Scientist: The target is the PH domain of the Caenorhabditis elegans serine/threonine-protein kinase akt-2: DIVIESWLHKKGEHIRNWRPRYFILFRDGTLLGFRSKPKEDQPLPEPLNNFMIRDAATVCLDKPRPNMFIVRCLQWTTVIERTFYADSADFRQMWIEAIQAVSS

The starting binder is a nanobody, numbered sequentially along its chain: QVQLQESGGGLVQAGGSLRLSCAVSGITISSVITYWYRQAPGKQRELVAIILSSGVALYADSAKGRFTISRDNTKNTVYLQMDNLKPEDTAVYYCNAFRRRRSYWGQGTQVTVSS

All structures and outcomes here are computed predictions, not laboratory measurements.

With the starting design as the reference, does binding survive Arg100Leu in CDR3 intact?

Colleague: No, it is predicted to weaken sharply. The binder's Arg100 forms a backbone-to-backbone hydrogen bond with the target's Ala101, and the leucine variant cannot be placed reliably. Leucine has the same backbone groups, so that contact alone doesn't explain the loss.

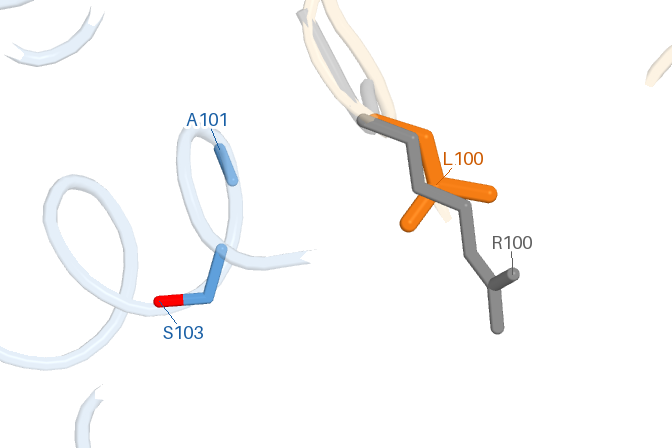
Arg100Leu near the target's Ala101 and Ser103, with the old side chain gray, the new one orange and target residues blue. In every panel, a dashed line is a polar contact in that particular model; the description keeps to bonds found in a majority of the models.

Scientist: What happens to binding when the binder carries Ser54Arg in CDR2 and Ser103Trp in CDR3?

Colleague: Predicted binding deteriorates. In the reference, binder Ser54 hydrogen-bonds to the target's Glu97 through backbone and side chain, and binder Ser103 to the target's Arg27. The variant's pose is uncertain. Bulky replacements may crowd these small polar sites, but neither mutation can be blamed individually.

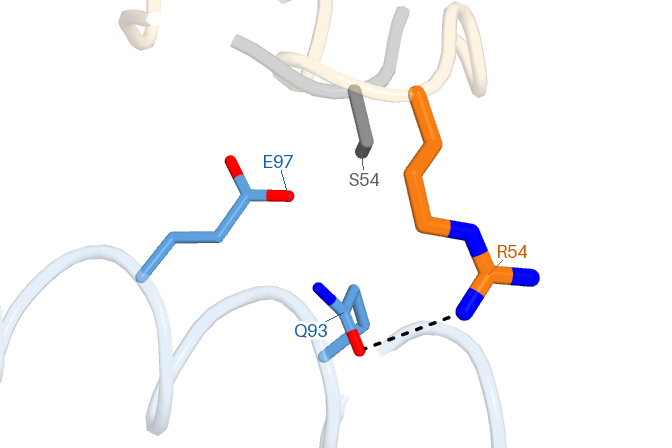
Ser54Arg beside the target's Gln93 and Glu97.

Scientist: Does the Tyr35Ser variant, changed in CDR1, bind more tightly than the reference?

Colleague: No; modelled binding is far weaker. The binder's Tyr35 rests against the target's Val3 and hydrogen-bonds to its backbone. No dependable pose emerges with serine, which keeps a hydroxyl but probably lacks the reach and surface that the ring supplies.

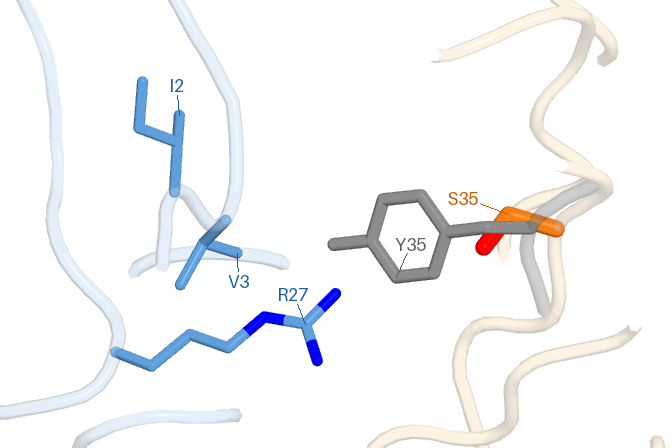
Tyr35Ser with the target's Ile2, Val3 and Arg27.

Scientist: Does binding survive Val56Arg in CDR2 intact?

Colleague: No, it is expected to weaken. The binder's Val56 lies against the target's Asp90, so a salt bridge might seem possible, but the arginine design has no reliable pose to support one. A long, charged side chain may fit here less well than a compact hydrophobic one.

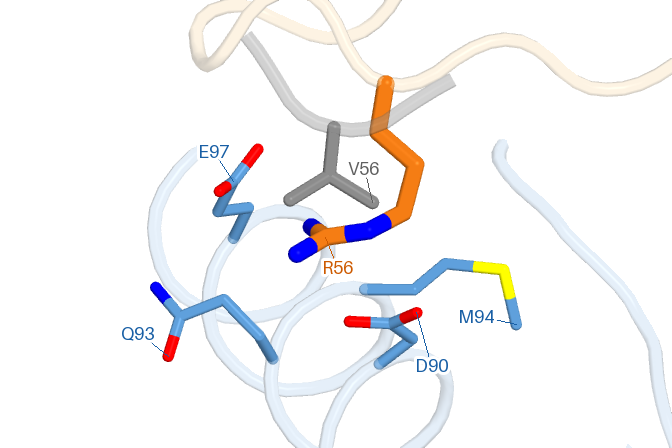
Val56Arg near the target's Asp90, Gln93, Met94 and Glu97.

Scientist: What happens when the binder carries Leu52Lys, also in CDR2?

Colleague: Computed binding deteriorates greatly. The binder's Leu52 sits on a target helix, touching Gln93, Met94 and Glu97, while the lysine version's placement is unresolved. Lysine could complement the glutamate in principle, but its length and the cost of burying a charge beside methionine may outweigh that attraction.

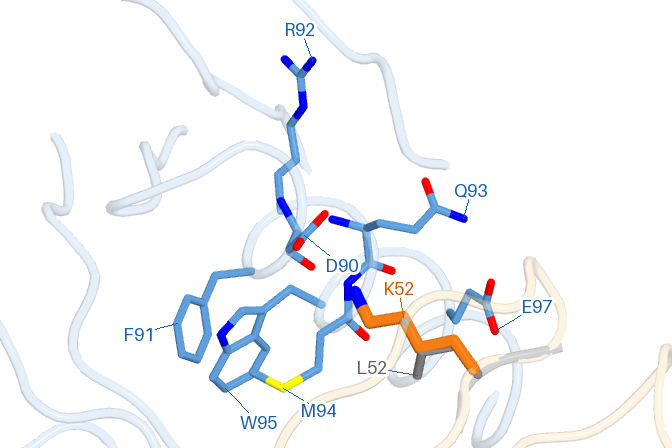
Leu52Lys beside target residues including Gln93, Met94 and Glu97.

Scientist: Does the Tyr35Ala variant bind more tightly than the reference?

Colleague: No; predicted binding is much weaker, and the pose is doubtful. Alanine has neither the ring that covers the target's Val3 nor the hydroxyl that reaches its backbone. Since serine fares similarly, this position seems to need a large side chain.

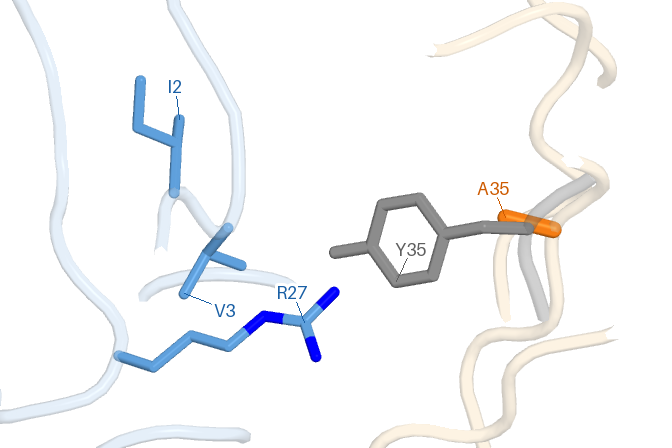
Tyr35Ala with the target's Ile2, Val3 and Arg27.

Scientist: Does binding survive Leu52His intact?

Colleague: No, it weakens in the prediction, though less than with lysine. Histidine's contacts cannot be assigned with confidence. Its flat, polar ring may fit poorly into the space leucine occupies against the target's Gln93, Met94 and Glu97.

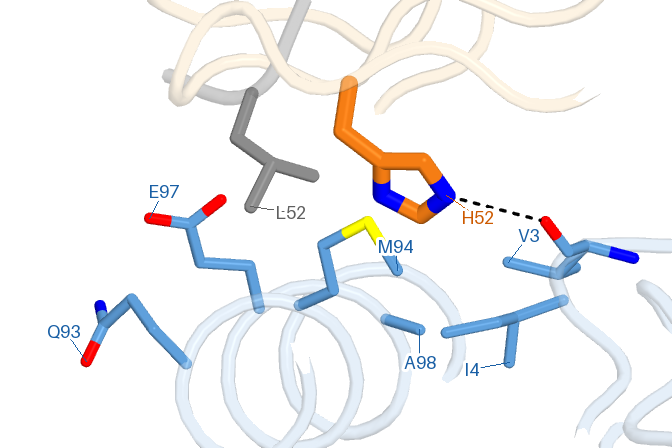
Leu52His near the target's Gln93, Met94, Glu97 and Ala98.

Scientist: What happens when the binder carries Leu52Asn and Val56Ile together?

Colleague: Predicted binding improves greatly, and this design becomes the reference. The binder's Asn52 still touches the target's Met94 and Glu97, and its amide adds a hydrogen bond to Glu97 that leucine's side chain cannot make. Ile56, a carbon larger than valine, keeps contact with the target's Asp90 and extends to Gln93 and Met94.

Elsewhere, binder Tyr35 gains packing against target Arg27, and binder Leu58 against target Ile4 and Phe91, while binder Ser54 loses its backbone hydrogen bond to Glu97. Better polar pairing and broader packing may both help; the mutations' contributions cannot be separated.

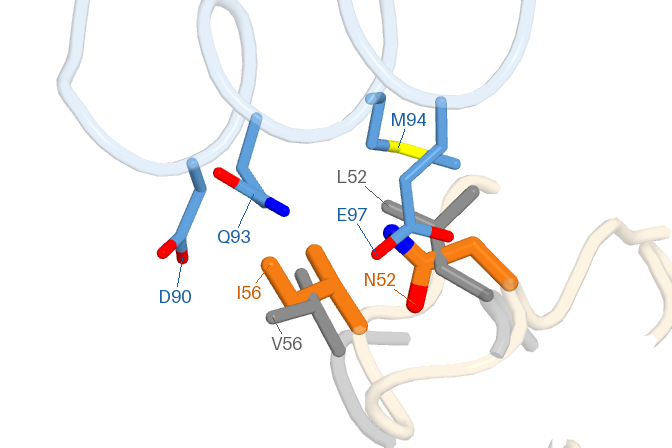
Leu52Asn and Val56Ile with the target's Asp90, Gln93, Met94 and Glu97.

Scientist: Does adding Ser103Asp make the binder hold more tightly than this new reference?

Colleague: No, modelled binding is essentially unchanged, so serine stays. Its hydrogen bond to the target's Arg27 gives way to packing and a salt bridge with the same residue. The cost of stripping water from the charged groups may cancel their attraction.

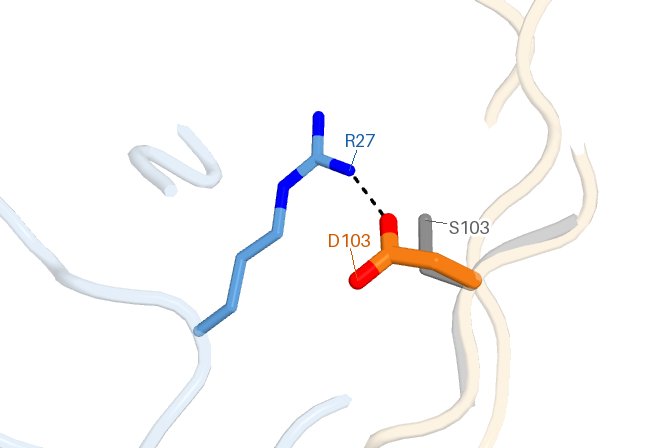
Ser103Asp beside the target's Arg27.

Scientist: Does binding survive the CDR2 pair Ile50Val and Asn52Gln intact?

Colleague: No, it is predicted to weaken severely, leaving no trustworthy pose. The binder's Ile50 only grazes the target's Val3 and Met94, whereas Asn52 hydrogen-bonds to the target's Glu97. Glutamine's extra carbon could misplace the amide, or valine could leave a gap; either or both may matter.

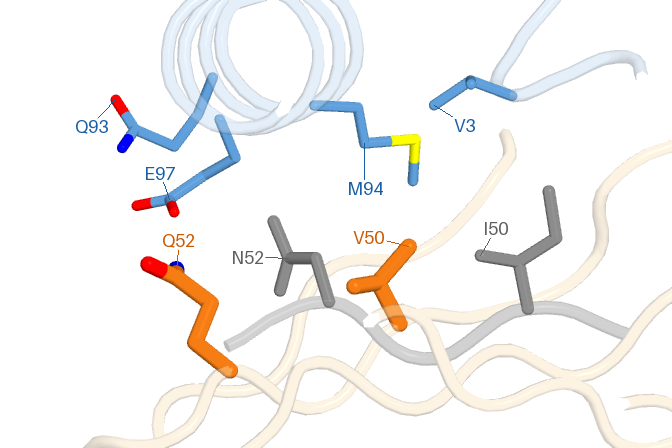
Ile50Val and Asn52Gln with the target's Val3, Gln93, Met94 and Glu97.

Scientist: What happens when CDR3 carries Phe98Asp and Ser103Ile?

Colleague: Computed binding falls steeply, and the arrangement becomes uncertain. The binder's Phe98 nestles among the target's Val3, Arg27, Ala101 and Val102. Aspartate probably suits this largely hydrophobic patch poorly, despite the arginine. Isoleucine also removes the hydroxyl that bonds to Arg27, so the loss may be shared.

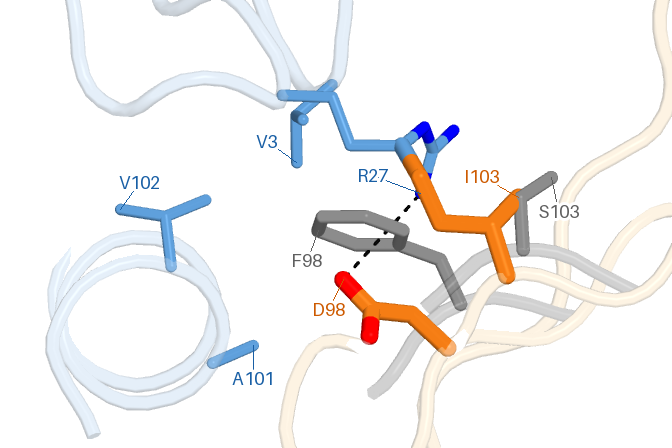
Phe98Asp and Ser103Ile with the target's Val3, Arg27, Ala101 and Val102.

Scientist: Does the design with Phe98Asp and Ser103Lys bind more tightly than the reference?

Colleague: No; binding is expected to be far weaker, again without a settled pose. The aromatic ring and serine hydroxyl are gone, and lysine may repel the target's Arg27. Phe98Asp is common to both designs, which makes it a suspect without isolating its effect.

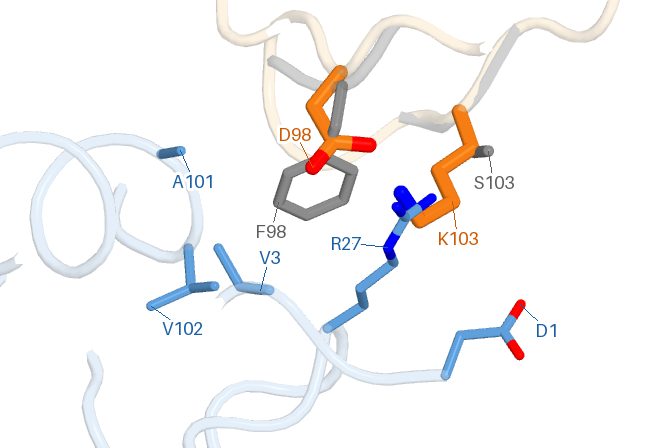
Phe98Asp and Ser103Lys near the target's Val3, Arg27, Ala101 and Val102.

Scientist: Does binding survive Asn52Thr intact?

Colleague: Yes, and it is predicted to improve, making this the reference. Like asparagine, the binder's Thr52 touches the target's Met94 and hydrogen-bonds to Glu97, though packing against Glu97 drops away. Binder Ser54 recovers its backbone hydrogen bond to Glu97, while binder Leu58 loses contact with target Ile4. The shorter polar side chain may let CDR2 settle better around the glutamate.

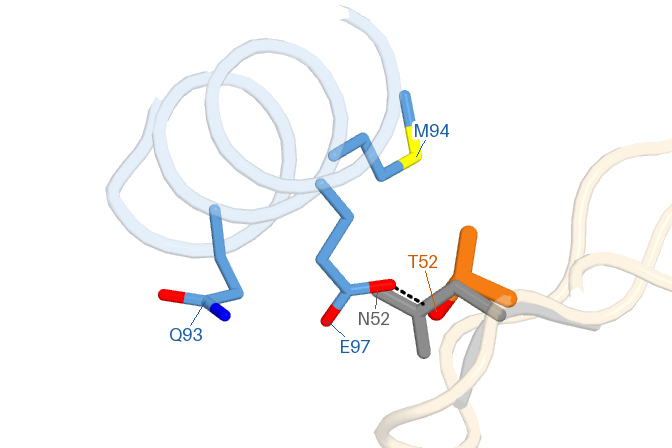
Asn52Thr beside the target's Gln93, Met94 and Glu97.

Scientist: What happens when this reference carries Ser103Asp?

Colleague: Predicted binding stays level, and the mutation is not kept. Once more, a salt bridge replaces the hydrogen bond to the target's Arg27. In both backgrounds, a neutral hydroxyl appears to serve about as well as a negative charge.

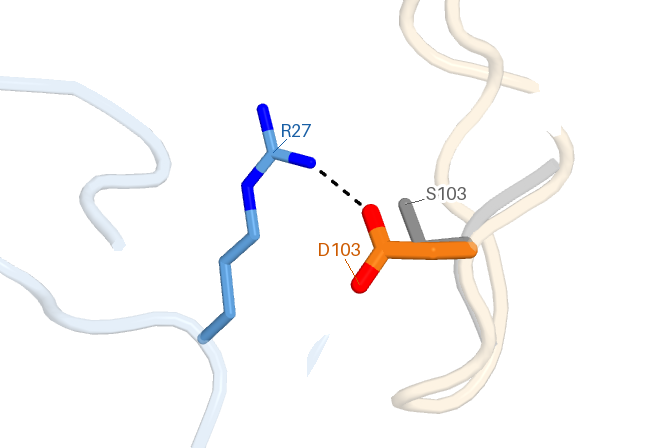
Ser103Asp with the target's Arg27.

Scientist: Does the Leu58Asn variant, changed in CDR2, bind more tightly than the reference?

Colleague: No, computed binding is about the same, so leucine remains. Both side chains lie against the target's Phe91 and Met94. Their similar branched shapes suggest that filling this space matters more than being strictly hydrophobic.

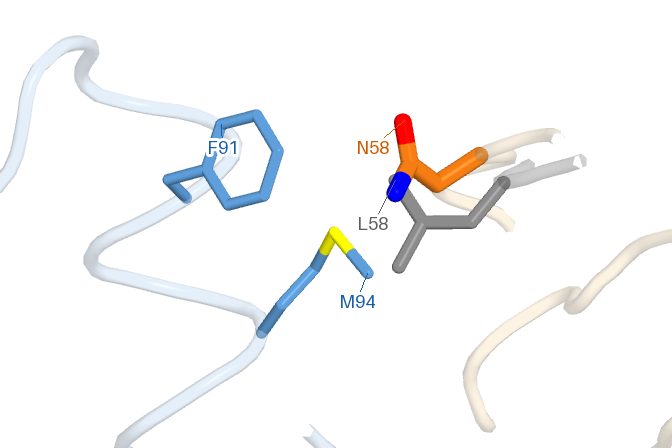
Leu58Asn beside the target's Phe91 and Met94.

Scientist: Does binding survive Ser53Gly in CDR2 intact?

Colleague: Yes, and modelled binding improves, so this design becomes the reference. The binder loses serine's side-chain hydrogen bond to the target's Glu97 but keeps the backbone one. Meanwhile, binder Thr52 gains packing against Glu97, and binder Ile33 against target Ala98. Glycine's small size and backbone freedom may let the loop fit the helix more closely, repaying the lost bond.

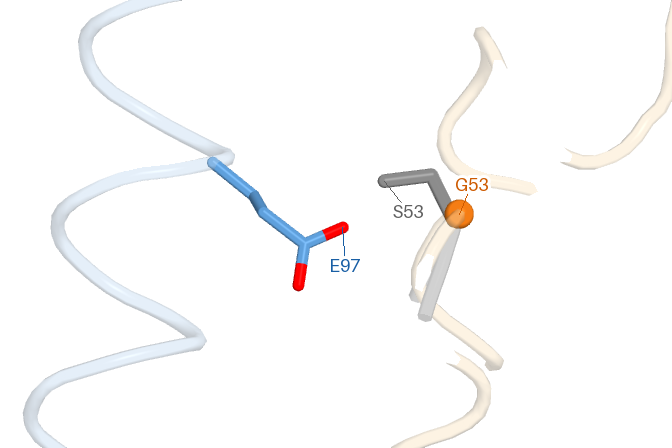
Ser53Gly beside the target's Glu97.

Scientist: What happens when the binder carries Leu58Trp and Phe98Lys?

Colleague: Binding is predicted to deteriorate greatly, and the new contacts are unclear. Tryptophan may be too large for leucine's place against the target's Phe91 and Met94. Lysine would bring a positive charge beside the target's Arg27 and remove the ring covering Val3, Ala101 and Val102. Either mutation could be responsible.

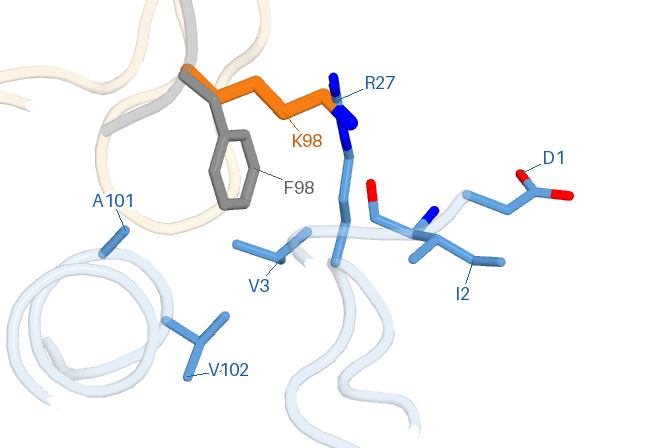
Phe98Lys near target residues including Val3, Arg27, Ala101 and Val102.

Scientist: Does the Ile33Leu variant, changed in CDR1, bind more tightly than the reference?

Colleague: No, predicted binding is essentially unchanged, and isoleucine is retained. Either isomer touches the target's Ala98, so this small hydrophobic contact seems indifferent to where the side chain branches.

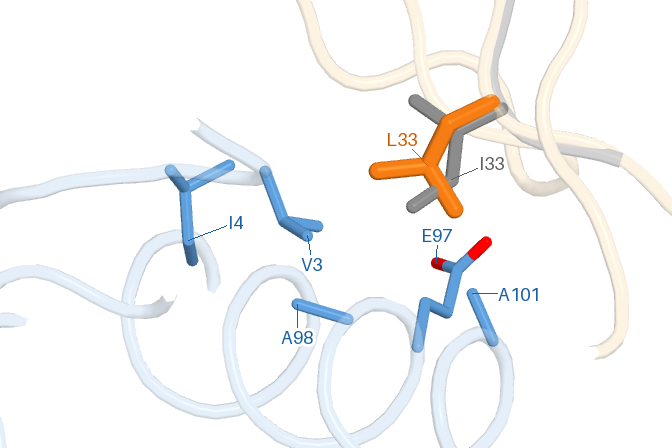
Ile33Leu near the target's Val3, Glu97, Ala98 and Ala101.

Scientist: Does binding survive Ser54Ala and Arg100Leu intact?

Colleague: No, it is expected to weaken. Binder Ala54 keeps the backbone hydrogen bond to target Glu97 but loses the hydroxyl's, while binder Leu100 preserves the backbone bond with target Ala101. The missing hydroxyl may contribute, but Arg100Leu alone is unfavorable in the starting design, so alanine cannot simply take the blame.

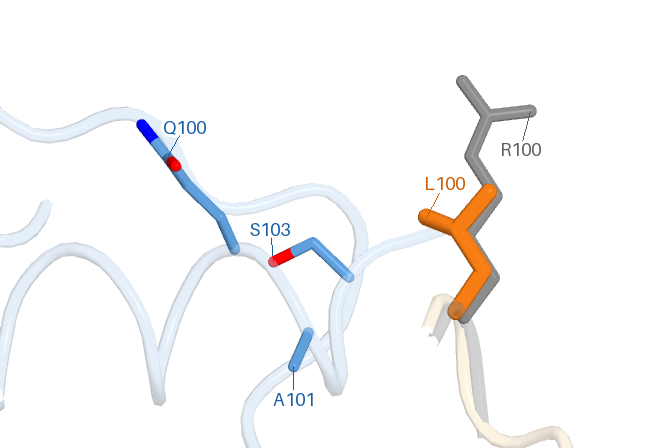
Arg100Leu with the target's Gln100, Ala101 and Ser103.

Scientist: Which design is best overall?

Colleague: The one carrying Leu52Thr, Ser53Gly and Val56Ile, which is predicted to bind far better than the start and has a confidently modelled interface: QVQLQESGGGLVQAGGSLRLSCAVSGITISSVITYWYRQAPGKQRELVAIITGSGIALYADSAKGRFTISRDNTKNTVYLQMDNLKPEDTAVYYCNAFRRRRSYWGQGTQVTVSS

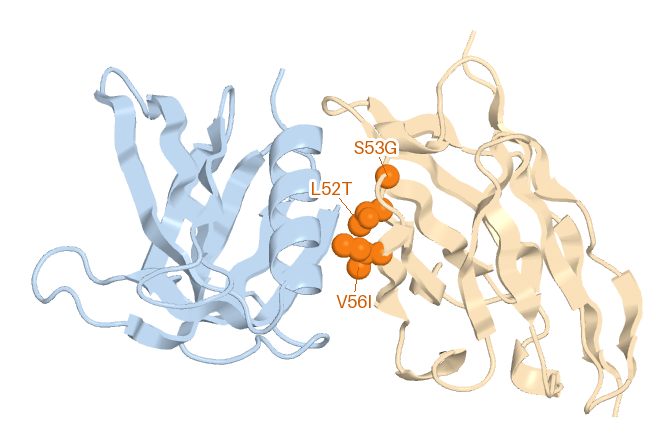
The whole final complex, with the target pale blue, the binder pale orange and side chains that differ from the start as orange spheres.

Scientist: What does this target want from a binder?

Colleague: The predictions favor a compact CDR2 that offers hydrogen bonds to the target's Glu97 and packs around Met94. In the binder, that means a small polar threonine at 52, glycine at 53 and the retained serine at 54. Isoleucine at 56 covers more of the helix than valine, although its benefit is never isolated. Lysine or histidine at 52 and arginine at 56 are disfavored, even with acidic target residues nearby.

They also favor keeping the binder's aromatic residues: Tyr35 against the target's Val3 and, judging from paired mutations only, Phe98 among Val3, Arg27, Ala101 and Val102. Avoid shrinking the first or putting a charge at the second. Keep the binder's Arg100 too, although its contacts don't reveal why it beats leucine.

The target's Arg27 hydrogen-bonds with the binder's Tyr37, Asn96 and Ser103, and the binder's Arg101 bonds to the target backbone at Asp28, Ile53, Ala101 and Val102. Of these binder positions only 103 is varied, and a small polar side chain appears sufficient there. Aspartate at 103, leucine at 33 and asparagine at 58 are tolerated without predicted gain. Overall, the predictions favor close fit and well-placed hydrogen bonds over added charge or much larger side chains.